Mutating an antibody Fv against a Pasteurellaceae aldehyde-activating protein

The target is an aldehyde-activating protein from Pasteurellaceae: MKGKCLCGLVSISIPENKNVHACHCGNCVRWSGSPLFSLSYQQKLDISGEDFIQCYQSSEWAERAFCKKCGTHLYYHLLGTNNYELSAGLFCSENEFTLEQEIYIDSKPSFYYLGNNVPKLTEKEFLKTLGLI

The starting Fv, with its heavy (H:) and light (L:) chains each numbered sequentially, is: VH: QVQLQESGPGLVKPSQTLSLTCSFSGFSLSISDMGAGWIRQPSGKGLEWLAHIRDNDITYYNPSLKSRLTISKDTSKNQVSLKITSVTAADTAVYFCAHAKKREVVYRYWGQGTLVTVSS VL: DIQMTQSTSSLSASVGDRVTITCRASQSTLIPVNWYQQKPGKAVKLLIYYNSNLESGVPSRFSGSGSGTDYTLTISSLQQEDFATYFCQQATFLRWTFGQGTKLEIK

None of these binders was made or tested, so every structure and binding effect is a prediction.

Does a variant with H:R54K in CDR-H2 and L:L30I in CDR-L1 bind more tightly than the starting design? No, it is predicted to bind far less tightly, and the start remains the running best. Originally, H:Arg54 hydrogen-bonds to target Gln57 and forms a salt bridge with Glu63, while L:Leu30 rests against target Gln42. The variant cannot be placed reliably on the target. Lysine may be unable to serve both partners as arginine's broad, flat tip does, but this round cannot separate the two mutations.

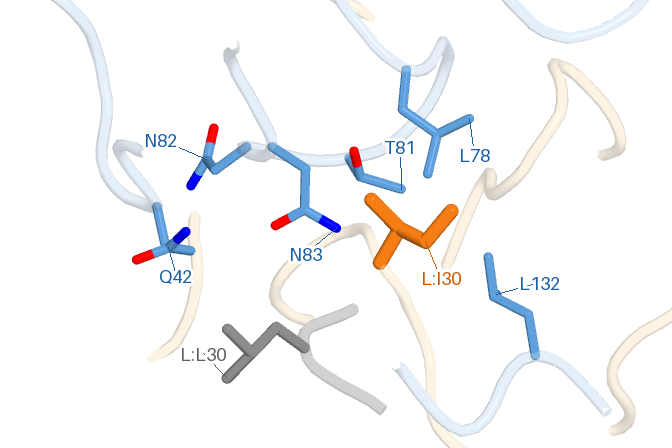
L:L30I is laid onto the earlier pose near target Gln42, Leu78 and Leu132, with the old side chain gray, the new one orange and target residues blue. Each close-up shows one of several predicted models, with close polar atoms joined by dashes; the discussion ignores those that don't recur across predictions.

Should H:R103Y, in CDR-H3, bind worse than the running best? Yes, far worse, according to the prediction. H:Arg103 pairs with target Glu50 and lies against Ile53 and Cys55. Tyrosine replaces a flexible, positive side chain with a neutral ring, which probably suits this acidic neighbor poorly, though the variant has no dependable pose to inspect.

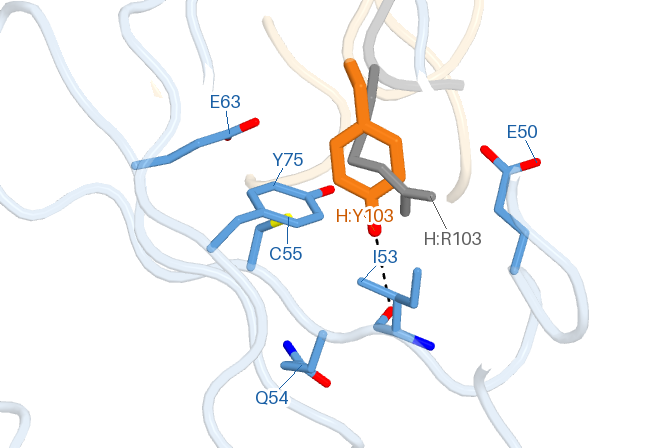
H:R103Y is shown with target Glu50, Ile53, Cys55 and Glu63.

Does L:Y50T, in CDR-L2, push affinity up or down? Predicted affinity goes up, and this becomes the running best. L:Tyr50 sits against target Lys44 and Asn82, whereas the smaller threonine only grazes Asn82. H:Arg103 also loses its contact with target Cys55. These losses do not explain the improvement.

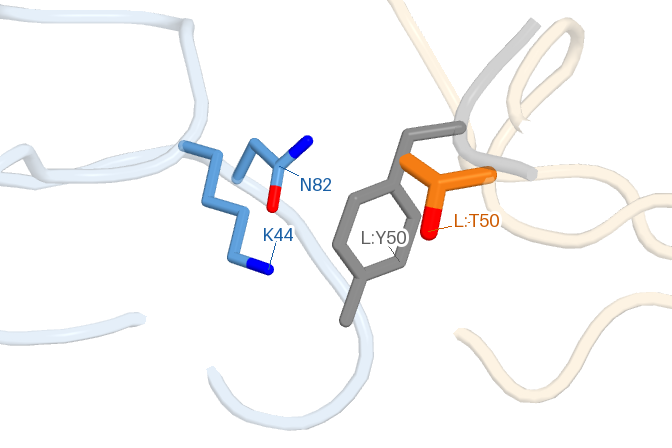
L:Y50T is shown beside target Lys44 and Asn82.

Would H:R103M help or hurt the interaction? It is predicted to hurt badly. Methionine is long and flexible like arginine, but it cannot form the salt bridge to target Glu50, and no convincing binding pose emerges. Together with the tyrosine result, this suggests that bulk alone cannot replace arginine's charged tip.

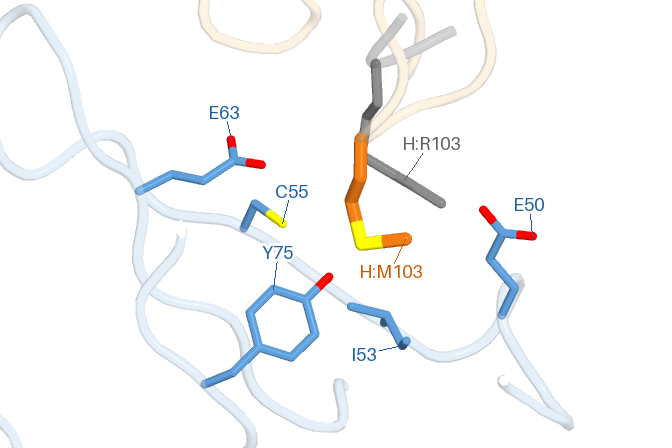
H:R103M is shown among target Glu50, Ile53, Cys55 and Glu63.

Does the L:L94W variant, altered in CDR-L3, bind more tightly than the running best? No, its modelled binding is far weaker. L:Leu94 makes a hydrophobic contact with target Leu79. Tryptophan is hydrophobic too, but its double ring may be too large for the space. With the variant's placement uncertain, that remains an inference.

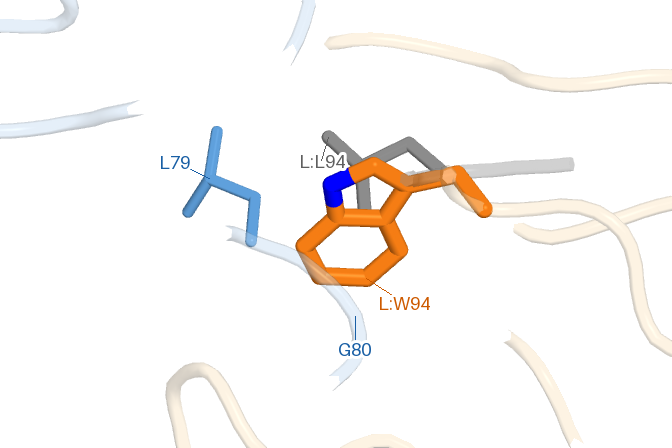
L:L94W is shown next to target Leu79 and Gly80.

Should we expect H:V105I, in CDR-H3, to bind worse than the running best? Yes, it is predicted to be worse. H:Val105 lies against target Gly80, where the lack of a side chain allows a close approach to the backbone. One extra carbon might crowd that fit, although there is no trustworthy pose to confirm it.

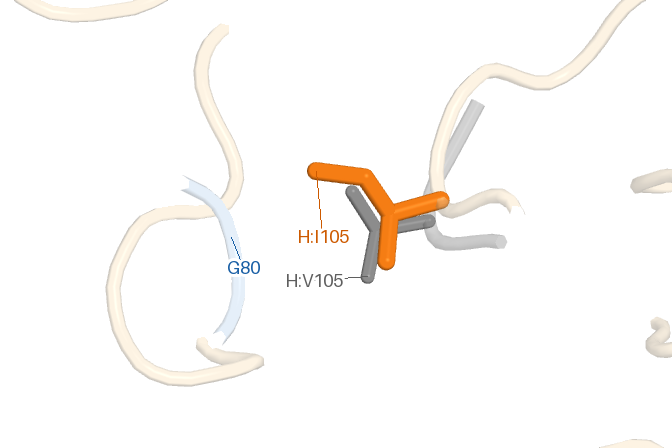
H:V105I is shown with target Gly80.

Which way does H:R103P move affinity? Down, in the prediction. The salt bridge to target Glu50 disappears and proline only brushes Lys44, while H:Asn56 gains a hydrogen bond to target Gln57. That bond apparently cannot make up for removing the charge and constraining the CDR-H3 backbone.

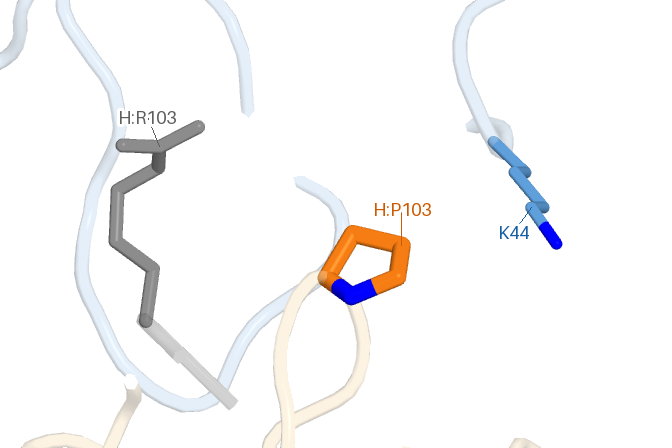
H:R103P is shown near target Lys44, with the old binder laid onto the new pose.

Would H:N56H, in CDR-H2, help or hurt? It hurts predicted binding a great deal. H:Asn56 has no persistent target contact in the running best, and the histidine variant has no reliable pose, so the contacts offer no explanation. Perhaps the ring disturbs the loop that presents H:Arg54 and H:Tyr60 to target Gln57.

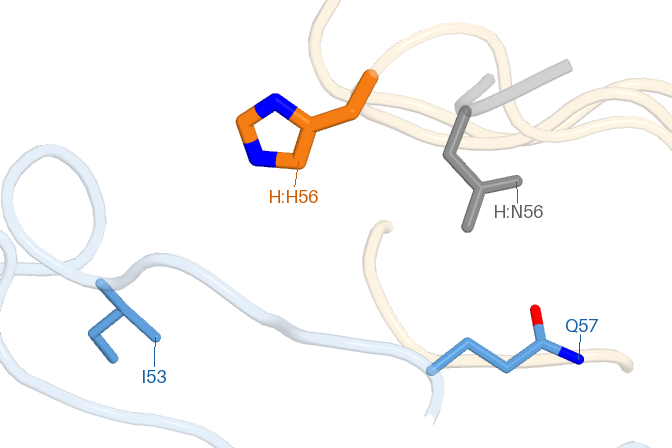
H:N56H is shown near target Ile53 and Gln57.

Does L:P32D, in CDR-L1, give tighter binding than the running best? Yes, it is predicted to, and it is carried forward alongside L:Y50T. Proline rests on target Thr81, while aspartate only skims Thr81 and Asn82. The gains appear nearby: L:Thr29 hydrogen-bonds to the backbone of target Leu130, and L:Leu30 meets target Leu132. Replacing the rigid proline may let the loop settle against the target's C-terminal end.

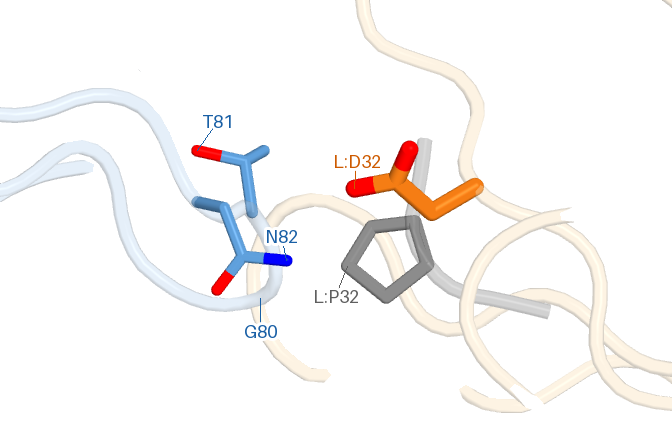
L:P32D is shown beside target Gly80, Thr81 and Asn82.

Is L:A91Y, in CDR-L3, expected to bind worse than the running best? Yes, its computed binding is weaker. Alanine hardly reaches target Gly80, whereas tyrosine presses against it. H:Tyr60 also gains a hydrogen bond to the backbone of target Glu60, and H:Arg103 regains target Cys55. The added contacts do not account for the decline, though accommodating so large a ring could strain the binder.

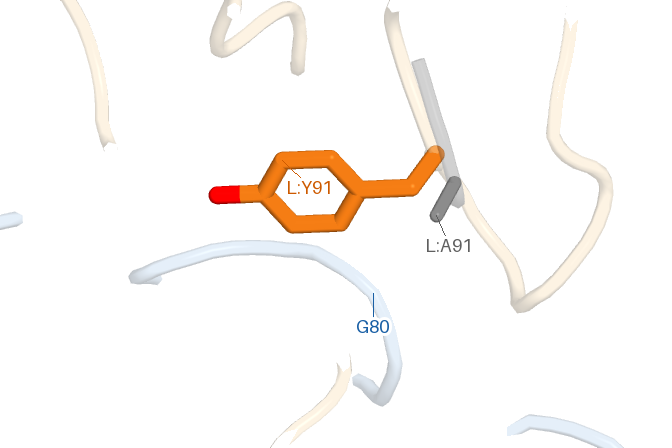
L:A91Y is shown with target Gly80.

Does L:D32I send affinity up or down? Neither, it seems: the prediction is about the same, and aspartate stays. Isoleucine fits more closely against target Thr81 and Asn82, to no evident benefit. That such different side chains do equally well suggests the earlier gain came mainly from removing proline.

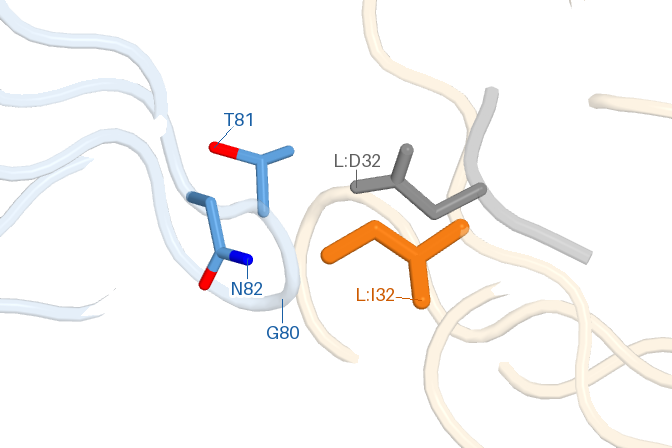
L:D32I is shown next to target Gly80, Thr81 and Asn82.

Would H:D55Y in CDR-H2, together with the reversion L:T50Y, help or hurt? The pair is predicted to help greatly and gives the new running best. Neither H:Asp55 nor H:Tyr55 holds a steady contact with the target. L:Tyr50, however, now spreads across target Gly80, Thr81 and Asn82, where threonine only grazed Asn82.

The wider interface shifts too. H:Arg54 adds packing against target Gln57, and H:Tyr60 leans on target Glu60 and hydrogen-bonds to its backbone. Lost are the H:Arg103 salt bridge to target Glu50, the H:Val105 contact with target Gly80, and the backbone hydrogen bond between L:Phe93 and target Leu79. Since threonine beat tyrosine when L:Pro32 was present, the ring may fit better beside the altered CDR-L1. Alternatively, H:D55Y may act indirectly, and this round cannot assign the credit.

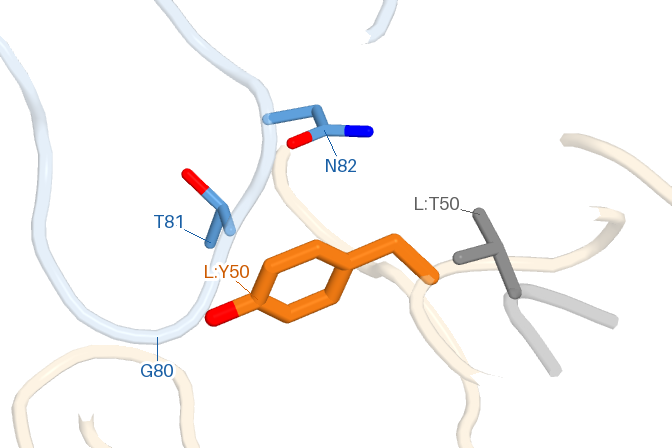
L:T50Y is shown with target Gly80, Thr81 and Asn82.

Does the L:D32L variant bind more tightly than this running best? No, it is predicted to bind less tightly. By now L:Asp32 sits against target Thr81 and Asn82 and hydrogen-bonds to Asn83 and the Asn82 backbone. Leucine keeps the packing but loses those bonds. Other contacts change both ways: H:Val105 returns to target Gly80, for example, while L:Tyr49 loses a hydrogen bond to target Lys44. Aspartate's polarity seems to matter once it has partners, which it lacked when isoleucine matched it.

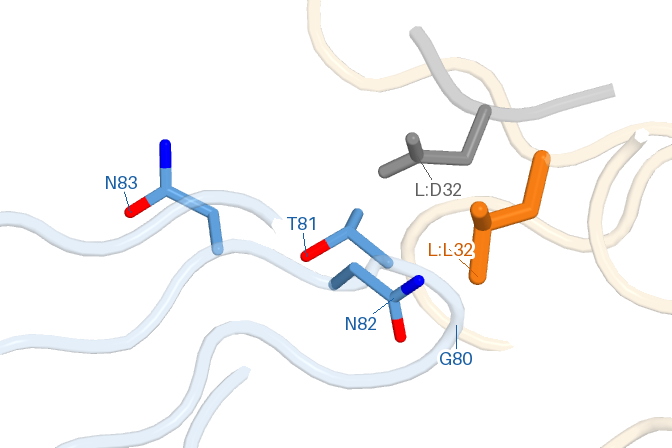
L:D32L is shown beside target Thr81, Asn82 and Asn83.

Should L:Y50E bind worse than the running best? Yes, far worse in the prediction. Glutamate touches and hydrogen-bonds to target Asn82 but gives up the ring's contacts with Gly80 and Thr81. Also lost are the links from L:Tyr49 to target Lys44 and from L:Leu30 to target Leu78, and a salt bridge that H:Arg103 now makes with target Glu63. A narrow, charged side chain looks like a poor substitute for a ring covering this loop.

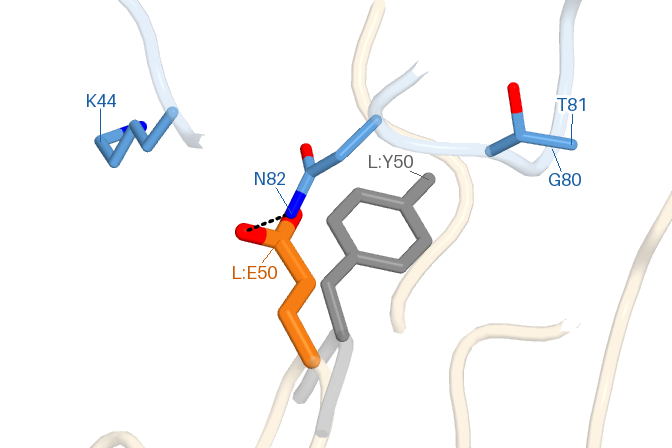
L:Y50E is shown among target Lys44, Gly80, Thr81 and Asn82.

Does L:L94T raise or lower affinity? Predicted affinity stays about level, so leucine is kept. Threonine preserves leucine's contacts with target Trp61 and Leu79 and adds a hydrogen bond to the Glu60 backbone, while H:Arg103 loses its salt bridge to target Glu63. The changes may offset each other, and the site seems to accept a smaller residue more readily than the bulky tryptophan.

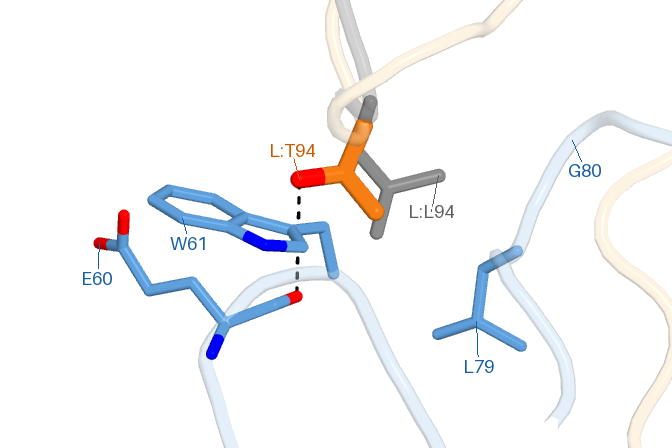
L:L94T is shown near target Glu60, Trp61 and Leu79.

Would L:Y50R help or hurt the interaction? It is predicted to hurt severely. Arginine contacts and hydrogen-bonds to target Asn82 but leaves Gly80 and Thr81. L:Leu30 reaches target Asn83, L:Asp32 gains a hydrogen bond to target Asn82, and L:Phe93 recovers its backbone bond to target Leu79, yet these do not compensate. With both charges faring poorly, the missing ring is a plausible common cause.

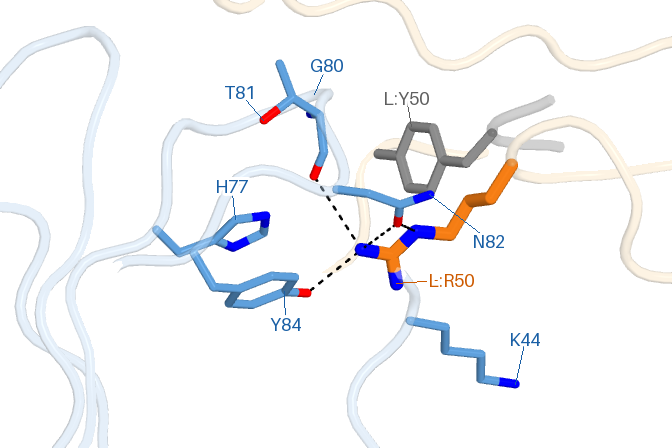
L:Y50R is shown with target Lys44, Gly80, Thr81 and Asn82.

Does the L:Y50Q variant bind more tightly than the running best? No, it is modelled to bind less tightly. Glutamine likewise trades tyrosine's broad coverage for packing and a hydrogen bond at target Asn82 alone. It brings the same gains elsewhere as arginine, and H:Arg103 loses its bridge to target Glu63. The milder decline suggests that losing the ring is costly and that a charge adds to the cost.

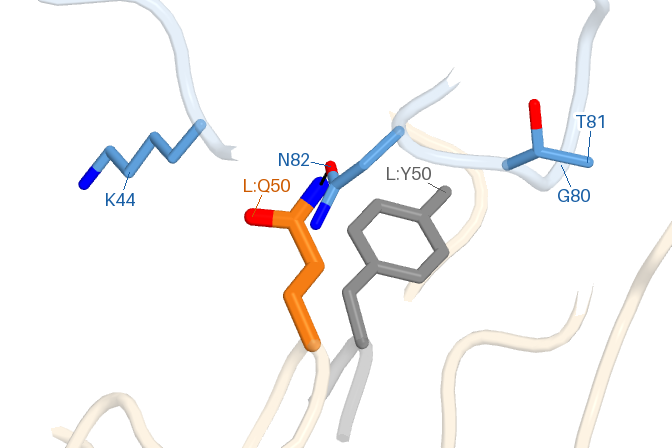
L:Y50Q is shown beside target Lys44, Gly80, Thr81 and Asn82.

The best design overall comes from the round pairing H:D55Y with L:T50Y, and it is predicted to bind far better than the start. Because L:Tyr50 is restored, it differs from the start only by H:D55Y and L:P32D: VH: QVQLQESGPGLVKPSQTLSLTCSFSGFSLSISDMGAGWIRQPSGKGLEWLAHIRYNDITYYNPSLKSRLTISKDTSKNQVSLKITSVTAADTAVYFCAHAKKREVVYRYWGQGTLVTVSS VL: DIQMTQSTSSLSASVGDRVTITCRASQSTLIDVNWYQQKPGKAVKLLIYYNSNLESGVPSRFSGSGSGTDYTLTISSLQQEDFATYFCQQATFLRWTFGQGTKLEIK

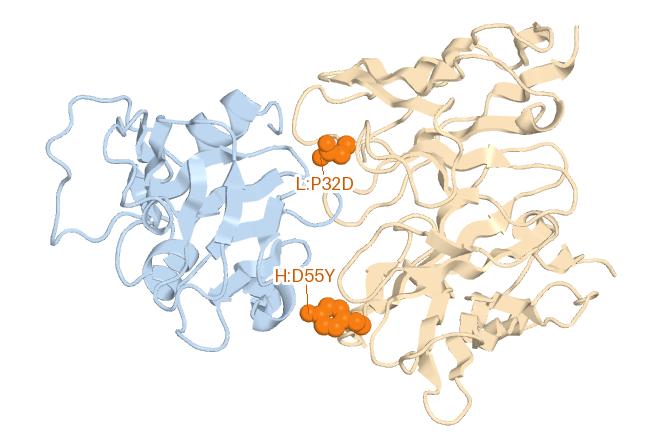
The final complex is shown with the target pale blue, the binder pale orange, and the side chains that differ from the start as orange spheres.

So what does this target want from a binder? In the confidently modelled final complex, the heavy chain holds a polar patch. H:Arg54, H:Asn56, H:Ile58 and H:Tyr60 surround target Gln57, and H:Arg54 and H:Arg103 both pair with target Glu63. The predictions favor H:Arg103 over tyrosine, methionine or proline, even though its acidic partner varies, and H:Asn56 over histidine. Keeping H:Arg54 and H:Tyr55 is reasonable, but each was changed only alongside another mutation.

The light chain covers the target from Leu78 to Asn83. In the final setting, the predictions favor the aromatic L:Tyr50 across target Gly80 to Asn82, with the small, hydrogen-bonding L:Asp32 beside it. L:Leu30, L:Phe93 and L:Leu94 supply hydrophobic contacts to a surface formed by target Trp61, Leu78, Leu79 and Leu132, and threonine does about as well as L:Leu94.

The predictions disfavor proline or leucine in place of L:Asp32, flexible polar or especially charged replacements for L:Tyr50, and the bulkier residues tried at L:Ala91, L:Leu94 and H:Val105. These preferences can depend on the rest of the design, so a position is worth revisiting after its neighbors change.